# Fitting a minibinder to a Leptospira PIN domain protein

The surface covered by the binder was a mostly helical face of a PIN domain-containing protein from Leptospira, where leucines and isoleucines lay among charged and polar side chains. The binder, a 92-residue miniprotein, met it mainly through its second helix and the loop that followed.

Target sequence: MKVYLSASFLVPLLQSDKKETIKNLLLTSIDSNTRFFTSVYSIHLVFTILGVVSAEKKKMILRNLEDLTDQIFPISMNEIRSELLLSEGLGLEQVSALNEGMDVFYHYGKDEFLNHPLLKIRNFLRETN

Starting binder: MKYFYIKVNFIVIQYIDGEEKETEAVMAYTAKTEEDTPIVDDETILEYAIAWMDIDPDEDVEVEDYEILEVREVDKKEYKVNKAAASVKPKV

The predicted pose of the binder on its target:
């Protein structure tokens, strides 16, 4: 199972007071066949949301996320064009996940994501209640 | 290779401009080792706490005390998840 880790999932996993609950939900649902992925865009969003963090802290976070994931995808103009042209309201992270053949997209938040036949959305906020 | 999840309640003292600042917190961290048990001591806790709390490495800081809350062996995938989650302390 190929899992895309969105910024909206990663930020709470890193800094939320709910991180232990989020972590436990994740760990109970994965197995040896589960593979984690993200993109350079998601990494940029994580650092943007975390805000003022030392360069050494950013390097450590990046190393840990690189270790956690099998790959961090680049973003090309194809993803940007697809996001701009899609009438379905898919964001750039979801477009990246679709283009790279992910099975599940991890999210944590009140925001609703449009479902796609080829990409399931798992919202951990709905599971923490 | 063995992988561990460690949780401690600890107290650090920072000396900022001659003033003591005491912080008590619960921190989780990870270790990998060929030994049957991970190292849990003042020096190791200090190293992780400096990174976790984003303390300036030039600051005068020490661990005053700690209590081990949990030590358990985990598989490699759980280790990587725990390591990532331990990168930043939760915001209050």
């Amino acid at each position: 199972m190929k899992v895309y880790l969105s910024a909206s999932f990663l930020v709470p996993l890193l800094q939320s007071d709910k991180k232990e609950t989020i972590k436990n939900l994740l760990l109970t649902s994965i197995d040896s066949n589960t593979r984690f992925f993200t993109s350079v865009y998601s990494i940029h969003l994580v650092f943007t949301i975390l805000g003022v963090v030392s360069a050494e802290k950013k390097k450590m976070i990046l190393r840990n996320l690189e270790d956690l994931t099998d790959q961090i995808f680049p973003i090309s103009m194809n993803e940007i064009r697809s996001e701009l042209l899609l009438s379905e309201g898919l964001g750039l992270e979801q477009v990246s996940a679709l283009n790279e053949g992910m099975d599940v997209f991890y999210h944590y938040g009140k925001d609703e994501f449009l479902n796609h036949p080829l990409l399931k959305i798992r919202n951990f906020l709905r599971e923490t209640n | 290779m063995k992988y561990f999840y460690i949780k401690v309640n600890f107290i650090v003292i920072q000396y900022i401009d001659g003033e003591e600042k005491e912080t008590e917190a619960v921190m989780a961290y990870t270790a990998k080792t060929e030994e049957d048990t991970p190292i849990v001591d003042d020096e190791t806790i200090l190293e992780y706490a400096i990174a976790w709390m984003d303390i300036d490495p030039d600051e005068d800081v020490e661990v005053e005390d700690y209590e081990i809350l949990e030590v358990r062996e985990v598989d490699k995938k759980e280790y990587k998840v725990n390591k990532a989650a331990a990168s930043v302390k939760p915001k209050v």

All structures and changes in binding described here were computed, not measured. Each step made one or more swaps in the template, meaning the best design so far.

## The second helix

With K80H+A84L in its second helix, the binder was predicted to bind better, and this variant became the template. A84 had only grazed the target, whereas L84 rested against target L14, N64 and L65. H80 lay on target D67 and L68, as the lysine had. Fuller hydrophobic packing by the leucine was a likely reason, although neither swap was tested alone.

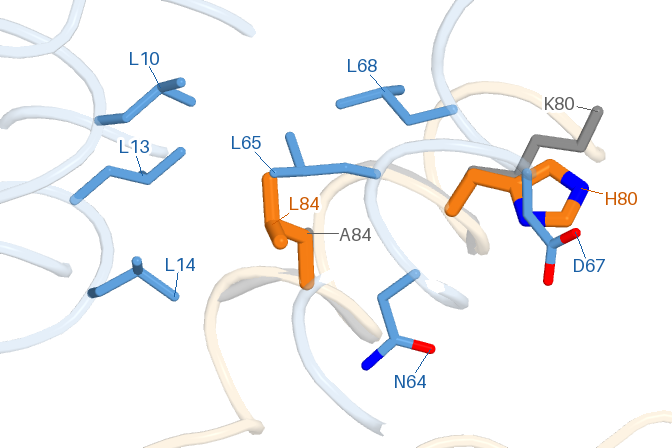
A84L and K80H near target L14, N64, L65, D67 and L68, with old side chains gray, new ones orange and target residues blue. Here and below, any dashes link polar atoms that lie close in one sampled model; some don't hold up in repeat predictions, and the text doesn't count them.

For A51E+K77R+A85P, spanning both helices, predicted affinity fell far below the template's. No reliable pose emerged, so the contacts could not explain the loss. Proline tends to disrupt helices, which made A85P one suspect.

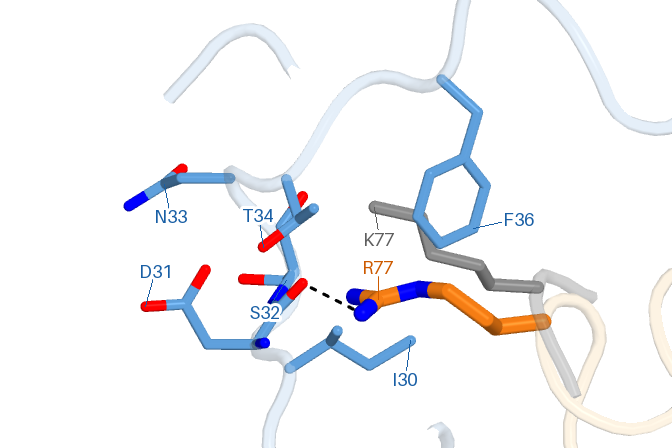
K77R beside target I30, D31, T34 and F36.

## The first helix and its neighboring loop

A51Q, placed in the template, shifted predicted binding favorably and was carried forward. This first-helix position kept its backbone hydrogen bond to target K57, and the longer side chain now reached target M60. That added packing probably accounted for the gain.

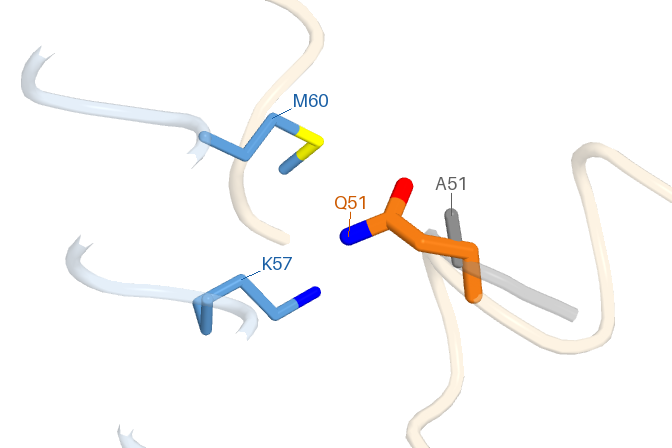
A51Q beside target K57 and M60.

What the loop swap D54L did to predicted binding was reduce it sharply, so the template stood. The aspartate had formed a salt bridge with target K57, while the uncharged leucine found no lasting partner. Binder Q51 also lost hold of target K57 and M60, and binder P90 left target K19, suggesting that the charge pair had steadied more than its own loop.

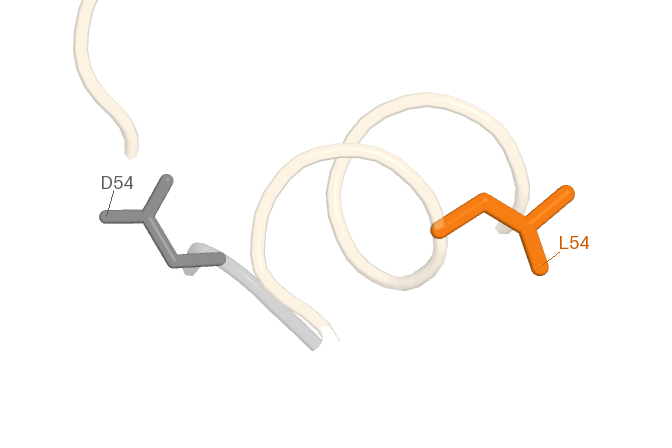
D54L, with the old binder laid onto the new pose and no target residue near enough to draw.

## Along the face of the second helix

E78R+L84S was expected to weaken binding greatly and was dropped. R78 kept the glutamate's contact with target L27 and added hydrogen bonds to the target backbone at L27 and I30. S84, however, traded packing on target L14, N64 and L65 for a hydrogen bond to the N64 backbone, and binder K83 lost its salt bridge to target D67. The new polar contacts apparently could not make up the difference.

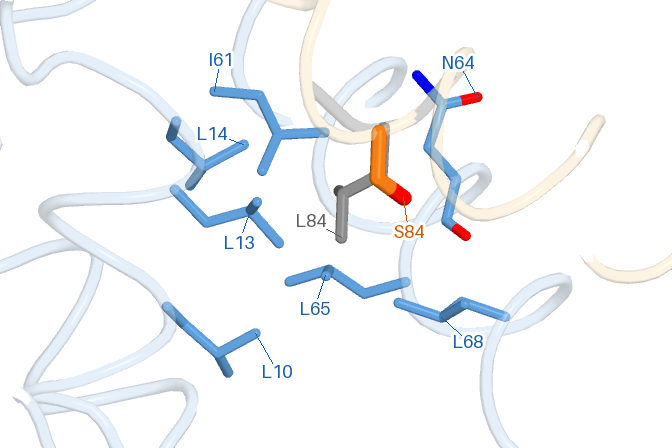
L84S among target L14, I61, N64 and L65.

With Y5T+K77H in place, the binder was modelled as binding far worse, and the template stayed. Y5, in the first strand, had merely brushed target E20 and K23, and T5 made no stable contact. H77 kept the lysine's hydrogen bonds to the target backbone at D31 and T34, but lay against S32 and T34 instead of F36. The lysine's reach may have mattered.

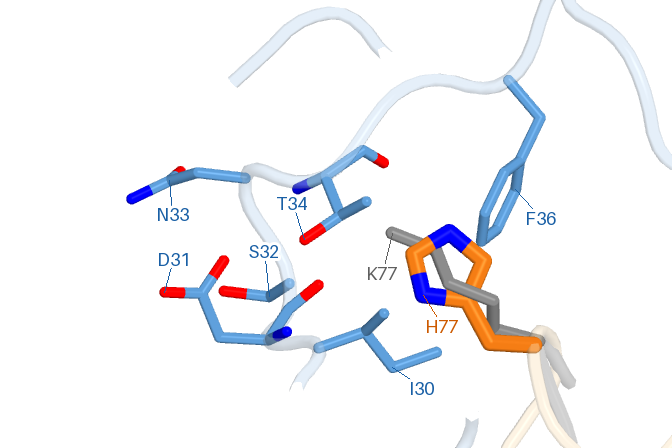
K77H beside target I30, D31, S32, T34 and F36.

For H80Y+K83Q+A85Y, computed affinity rose, and all three swaps entered the template. Where A85 had touched target L13, Y85 spread across target K19, E20 and K23, whose side-chain carbons can support an aromatic ring. Binder K7 also gained a salt bridge to target E20. Y80 kept the histidine's partners, while Q83 held on to target N64 but gave up the salt bridge to D67.

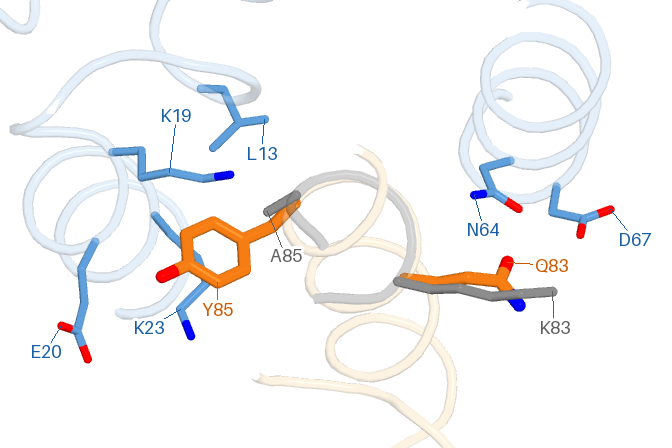
A85Y and K83Q with target K19, E20, K23, N64 and D67.

## The second helix and the terminal loop

Y80F+L84F+K91I shifted modelled binding very unfavorably and was discarded. F80 packed as the tyrosine had, and F84 added target L10, L13 and L68 to the leucine's partners. In the terminal loop, I91 still touched target Q15 but lost the hydrogen bond between their backbones. That loss, crowding by F84 or the missing tyrosine hydroxyl could each have contributed.

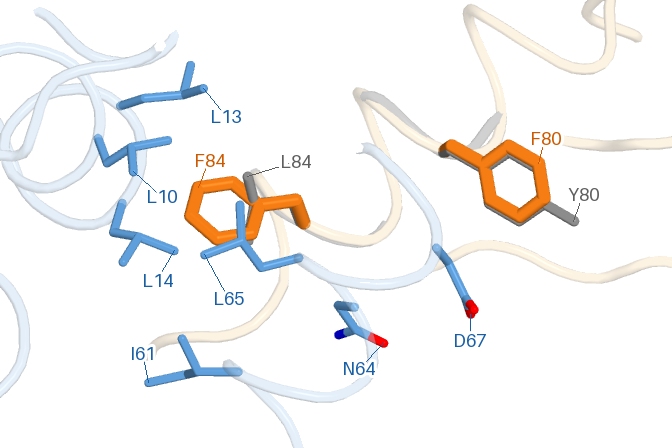
L84F and Y80F among target L10, L13, L14, N64, L65 and D67.

The predicted effect of E78I+K91Y was a large reduction in binding, leaving the template unchanged. I78 lay on target L27 just as the glutamate had, but Y91 let go of target Q15 entirely. Binder Y5, K7 and Q51 also lost their polar links to target K23, E20 and K57, respectively, so the disturbance seemed to extend well beyond the loop.

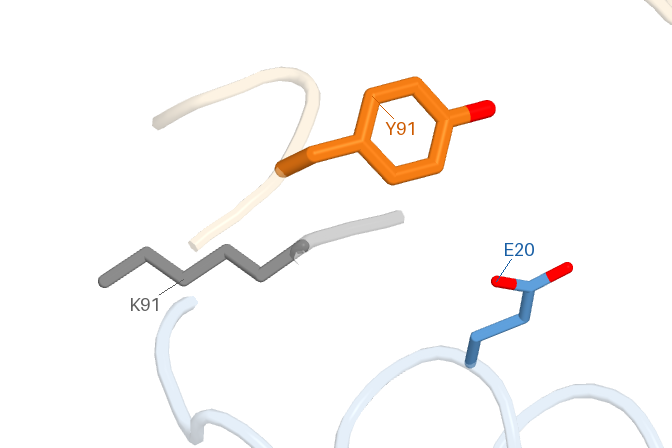
K91Y and target E20, with the old binder laid onto the new pose.

Y80L+S87L was expected to weaken binding severely and was not kept. L80 only skimmed target L68, where the ring had covered D67 and L68. S87 had hydrogen-bonded to target N64 and, through its backbone, to K57, while L87 held neither. Binder Q83 lost target N64 as well. A small polar side chain probably suited this end of the helix better.

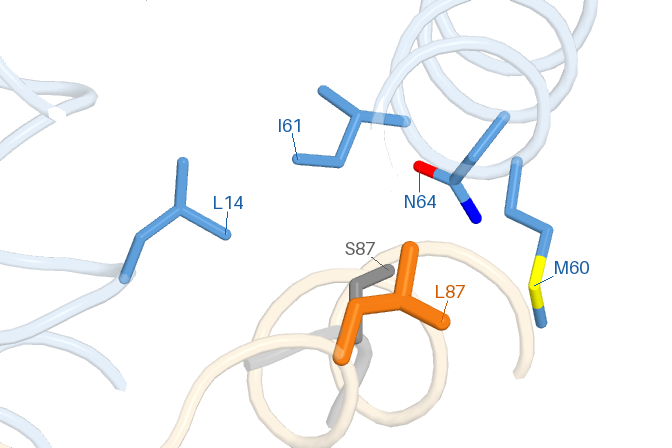
S87L near target L14, M60, I61 and N64.

With Y5Q+Y80H+V88I, the binder was predicted to bind much less well, and the template remained. In the loop, I88 added target L50 and K57 to the valine's contacts with L14 and I61, and H80 kept the tyrosine's partners. Q5, though, lost the hydrogen bond to target K23, and binder K7, Q51 and Q83 also shed contacts. These scattered losses may have outweighed the extra packing.

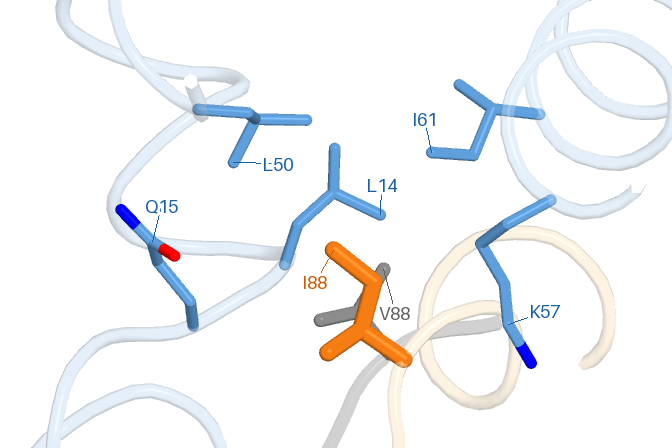
V88I among target L14, L50, K57 and I61.

For E78M+P90K, predicted affinity dropped steeply, and the pair was set aside. E78 had rested on target L27 and P90 on target K19, but the variant could not be placed with confidence. Repulsion between the new lysine and target K19 was therefore only a guess.

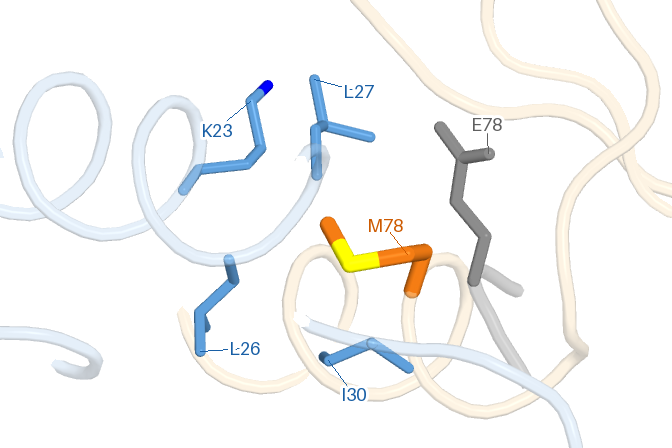
E78M near target K23, L26, L27 and I30.

L84E+V88L moved computed binding in an unfavorable direction and was rejected. The binder took a different pose, in which E84 scarcely reached target N64. L88 traded the valine's packing on target L14 and I61 for L50, with backbone hydrogen bonds to L14 and S16. Burying a charge among leucines is costly, which could explain the rearrangement.

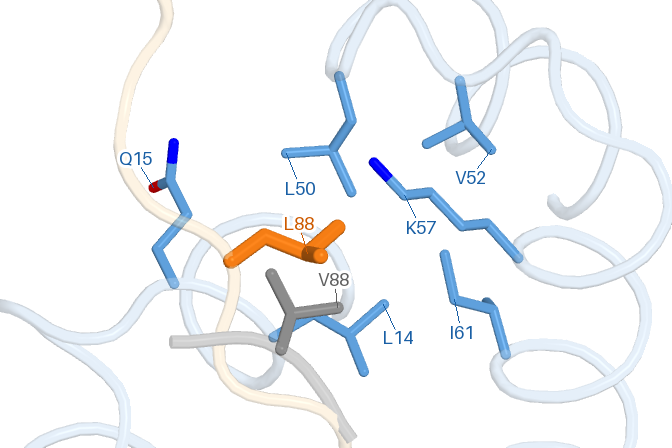
V88L near target L14, L50, K57 and I61.

## The middle and edges of the interface

What Y85A alone did to predicted binding was reduce it, so the tyrosine stayed. Alanine kept the backbone hydrogen bond to target K19 and returned to L13, but the packing across K19, E20 and K23 disappeared. So did the links from binder Y5 to target K23 and from binder K7 to target E20. This reversal isolated a contribution from Y85, whose ring perhaps also positioned those target side chains for the first strand.

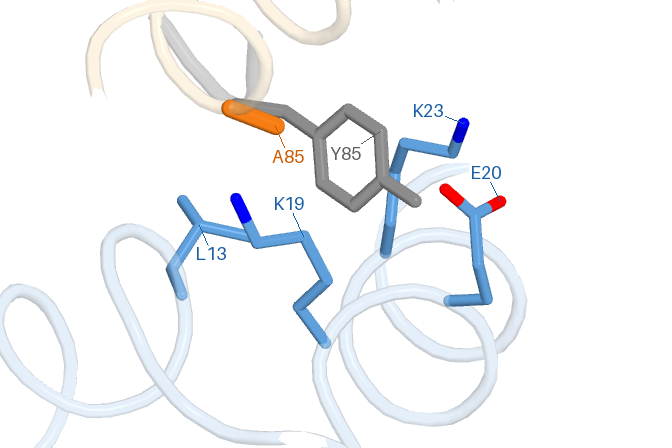
Y85A beside target L13, K19, E20 and K23.

K77Y+Q83N+Y85L was expected to weaken binding greatly, and the template held. The swaps replaced residues that had engaged the target loop around D31, target N64 and the patch around target E20. Without a trustworthy pose, the cause remained open.

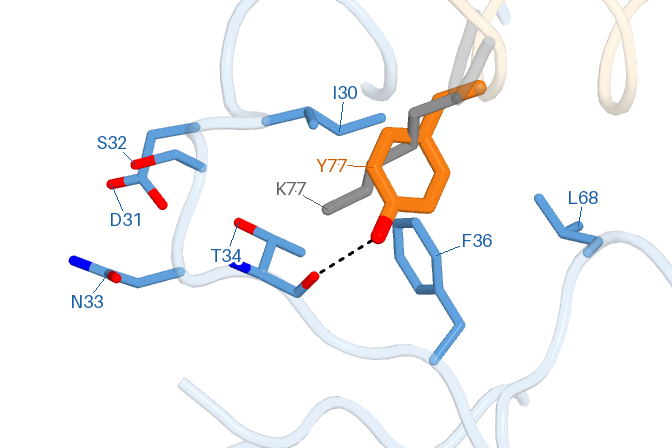
K77Y beside target I30, D31, S32, T34 and F36.

With E78W+Q83S+P90N in place, modelled binding was far poorer, and nothing was carried forward. The former residues had leaned on target L27, N64 and K19, respectively. The new complex was too uncertain to show what became of those contacts.

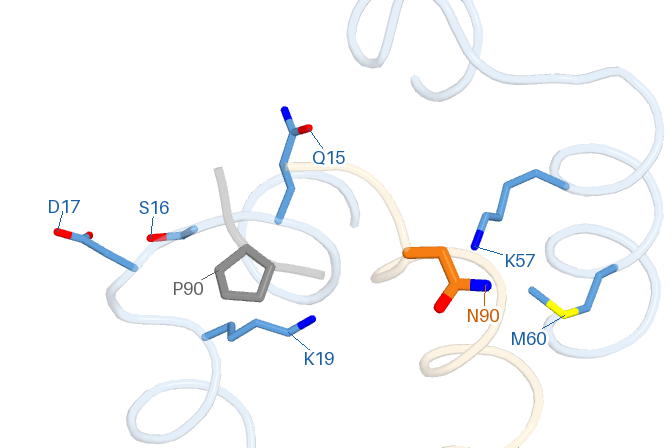
P90N near target Q15, S16, D17 and K19, with the variant laid onto the earlier design's pose.

For K77D+Y80N+L84G, predicted affinity fell far, and the template was retained. Again no dependable pose was available to explain it. Reversing a charge, removing a ring and replacing a packed leucine with flexible glycine could all have loosened the second helix's hold.

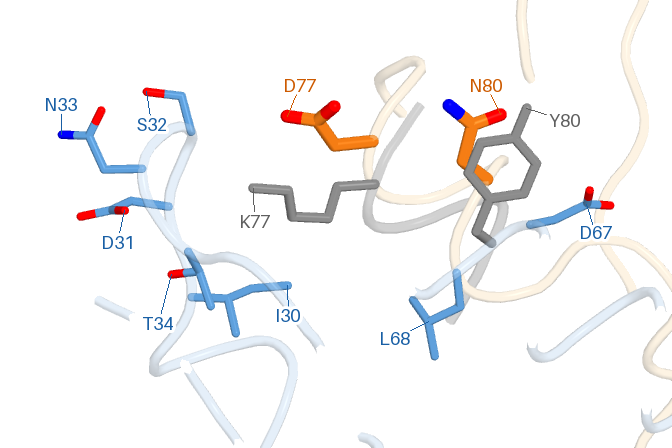
K77D and Y80N near target I30, D31, T34, D67 and L68, with the variant laid onto the earlier design's pose.

## The whole interface

The best design overall carried A51Q+K80Y+K83Q+A84L+A85Y relative to the start. It was predicted to bind far better than the starting binder, with a confidently modelled interface.

Final binder: MKYFYIKVNFIVIQYIDGEEKETEAVMAYTAKTEEDTPIVDDETILEYAIQWMDIDPDEDVEVEDYEILEVREVDKKEYYVNQLYASVKPKV

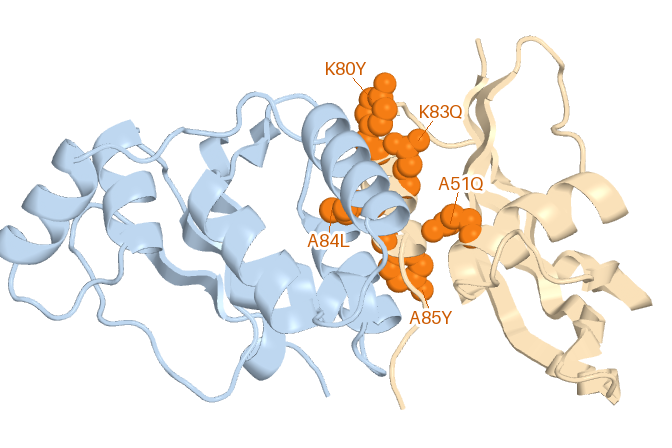
The final complex, with the target pale blue, the binder pale orange and side chains that differ from the start as orange spheres.

The predictions favored a binder anchored by its second helix, with leucine at 84 against target L14 and L65, tyrosine at 85 across target K19, E20 and K23, and a ring such as tyrosine at 80 over target D67 and L68. At the ends of that helix, they favored keeping a long lysine at 77 for the target backbone around D31 and a small serine at 87 for target N64. Support came from binder Q51 on target M60, an acidic D54 opposite target K57, and binder V88, P90 and K91 in the terminal loop.

The clearest things to avoid, each tested alone, were leucine at binder position 54 and alanine at 85. Combined swaps also argued, less directly, against serine, glutamate, glycine or phenylalanine at 84, against replacing K77 or E78, and against extra packing gained at the expense of existing hydrogen bonds and salt bridges.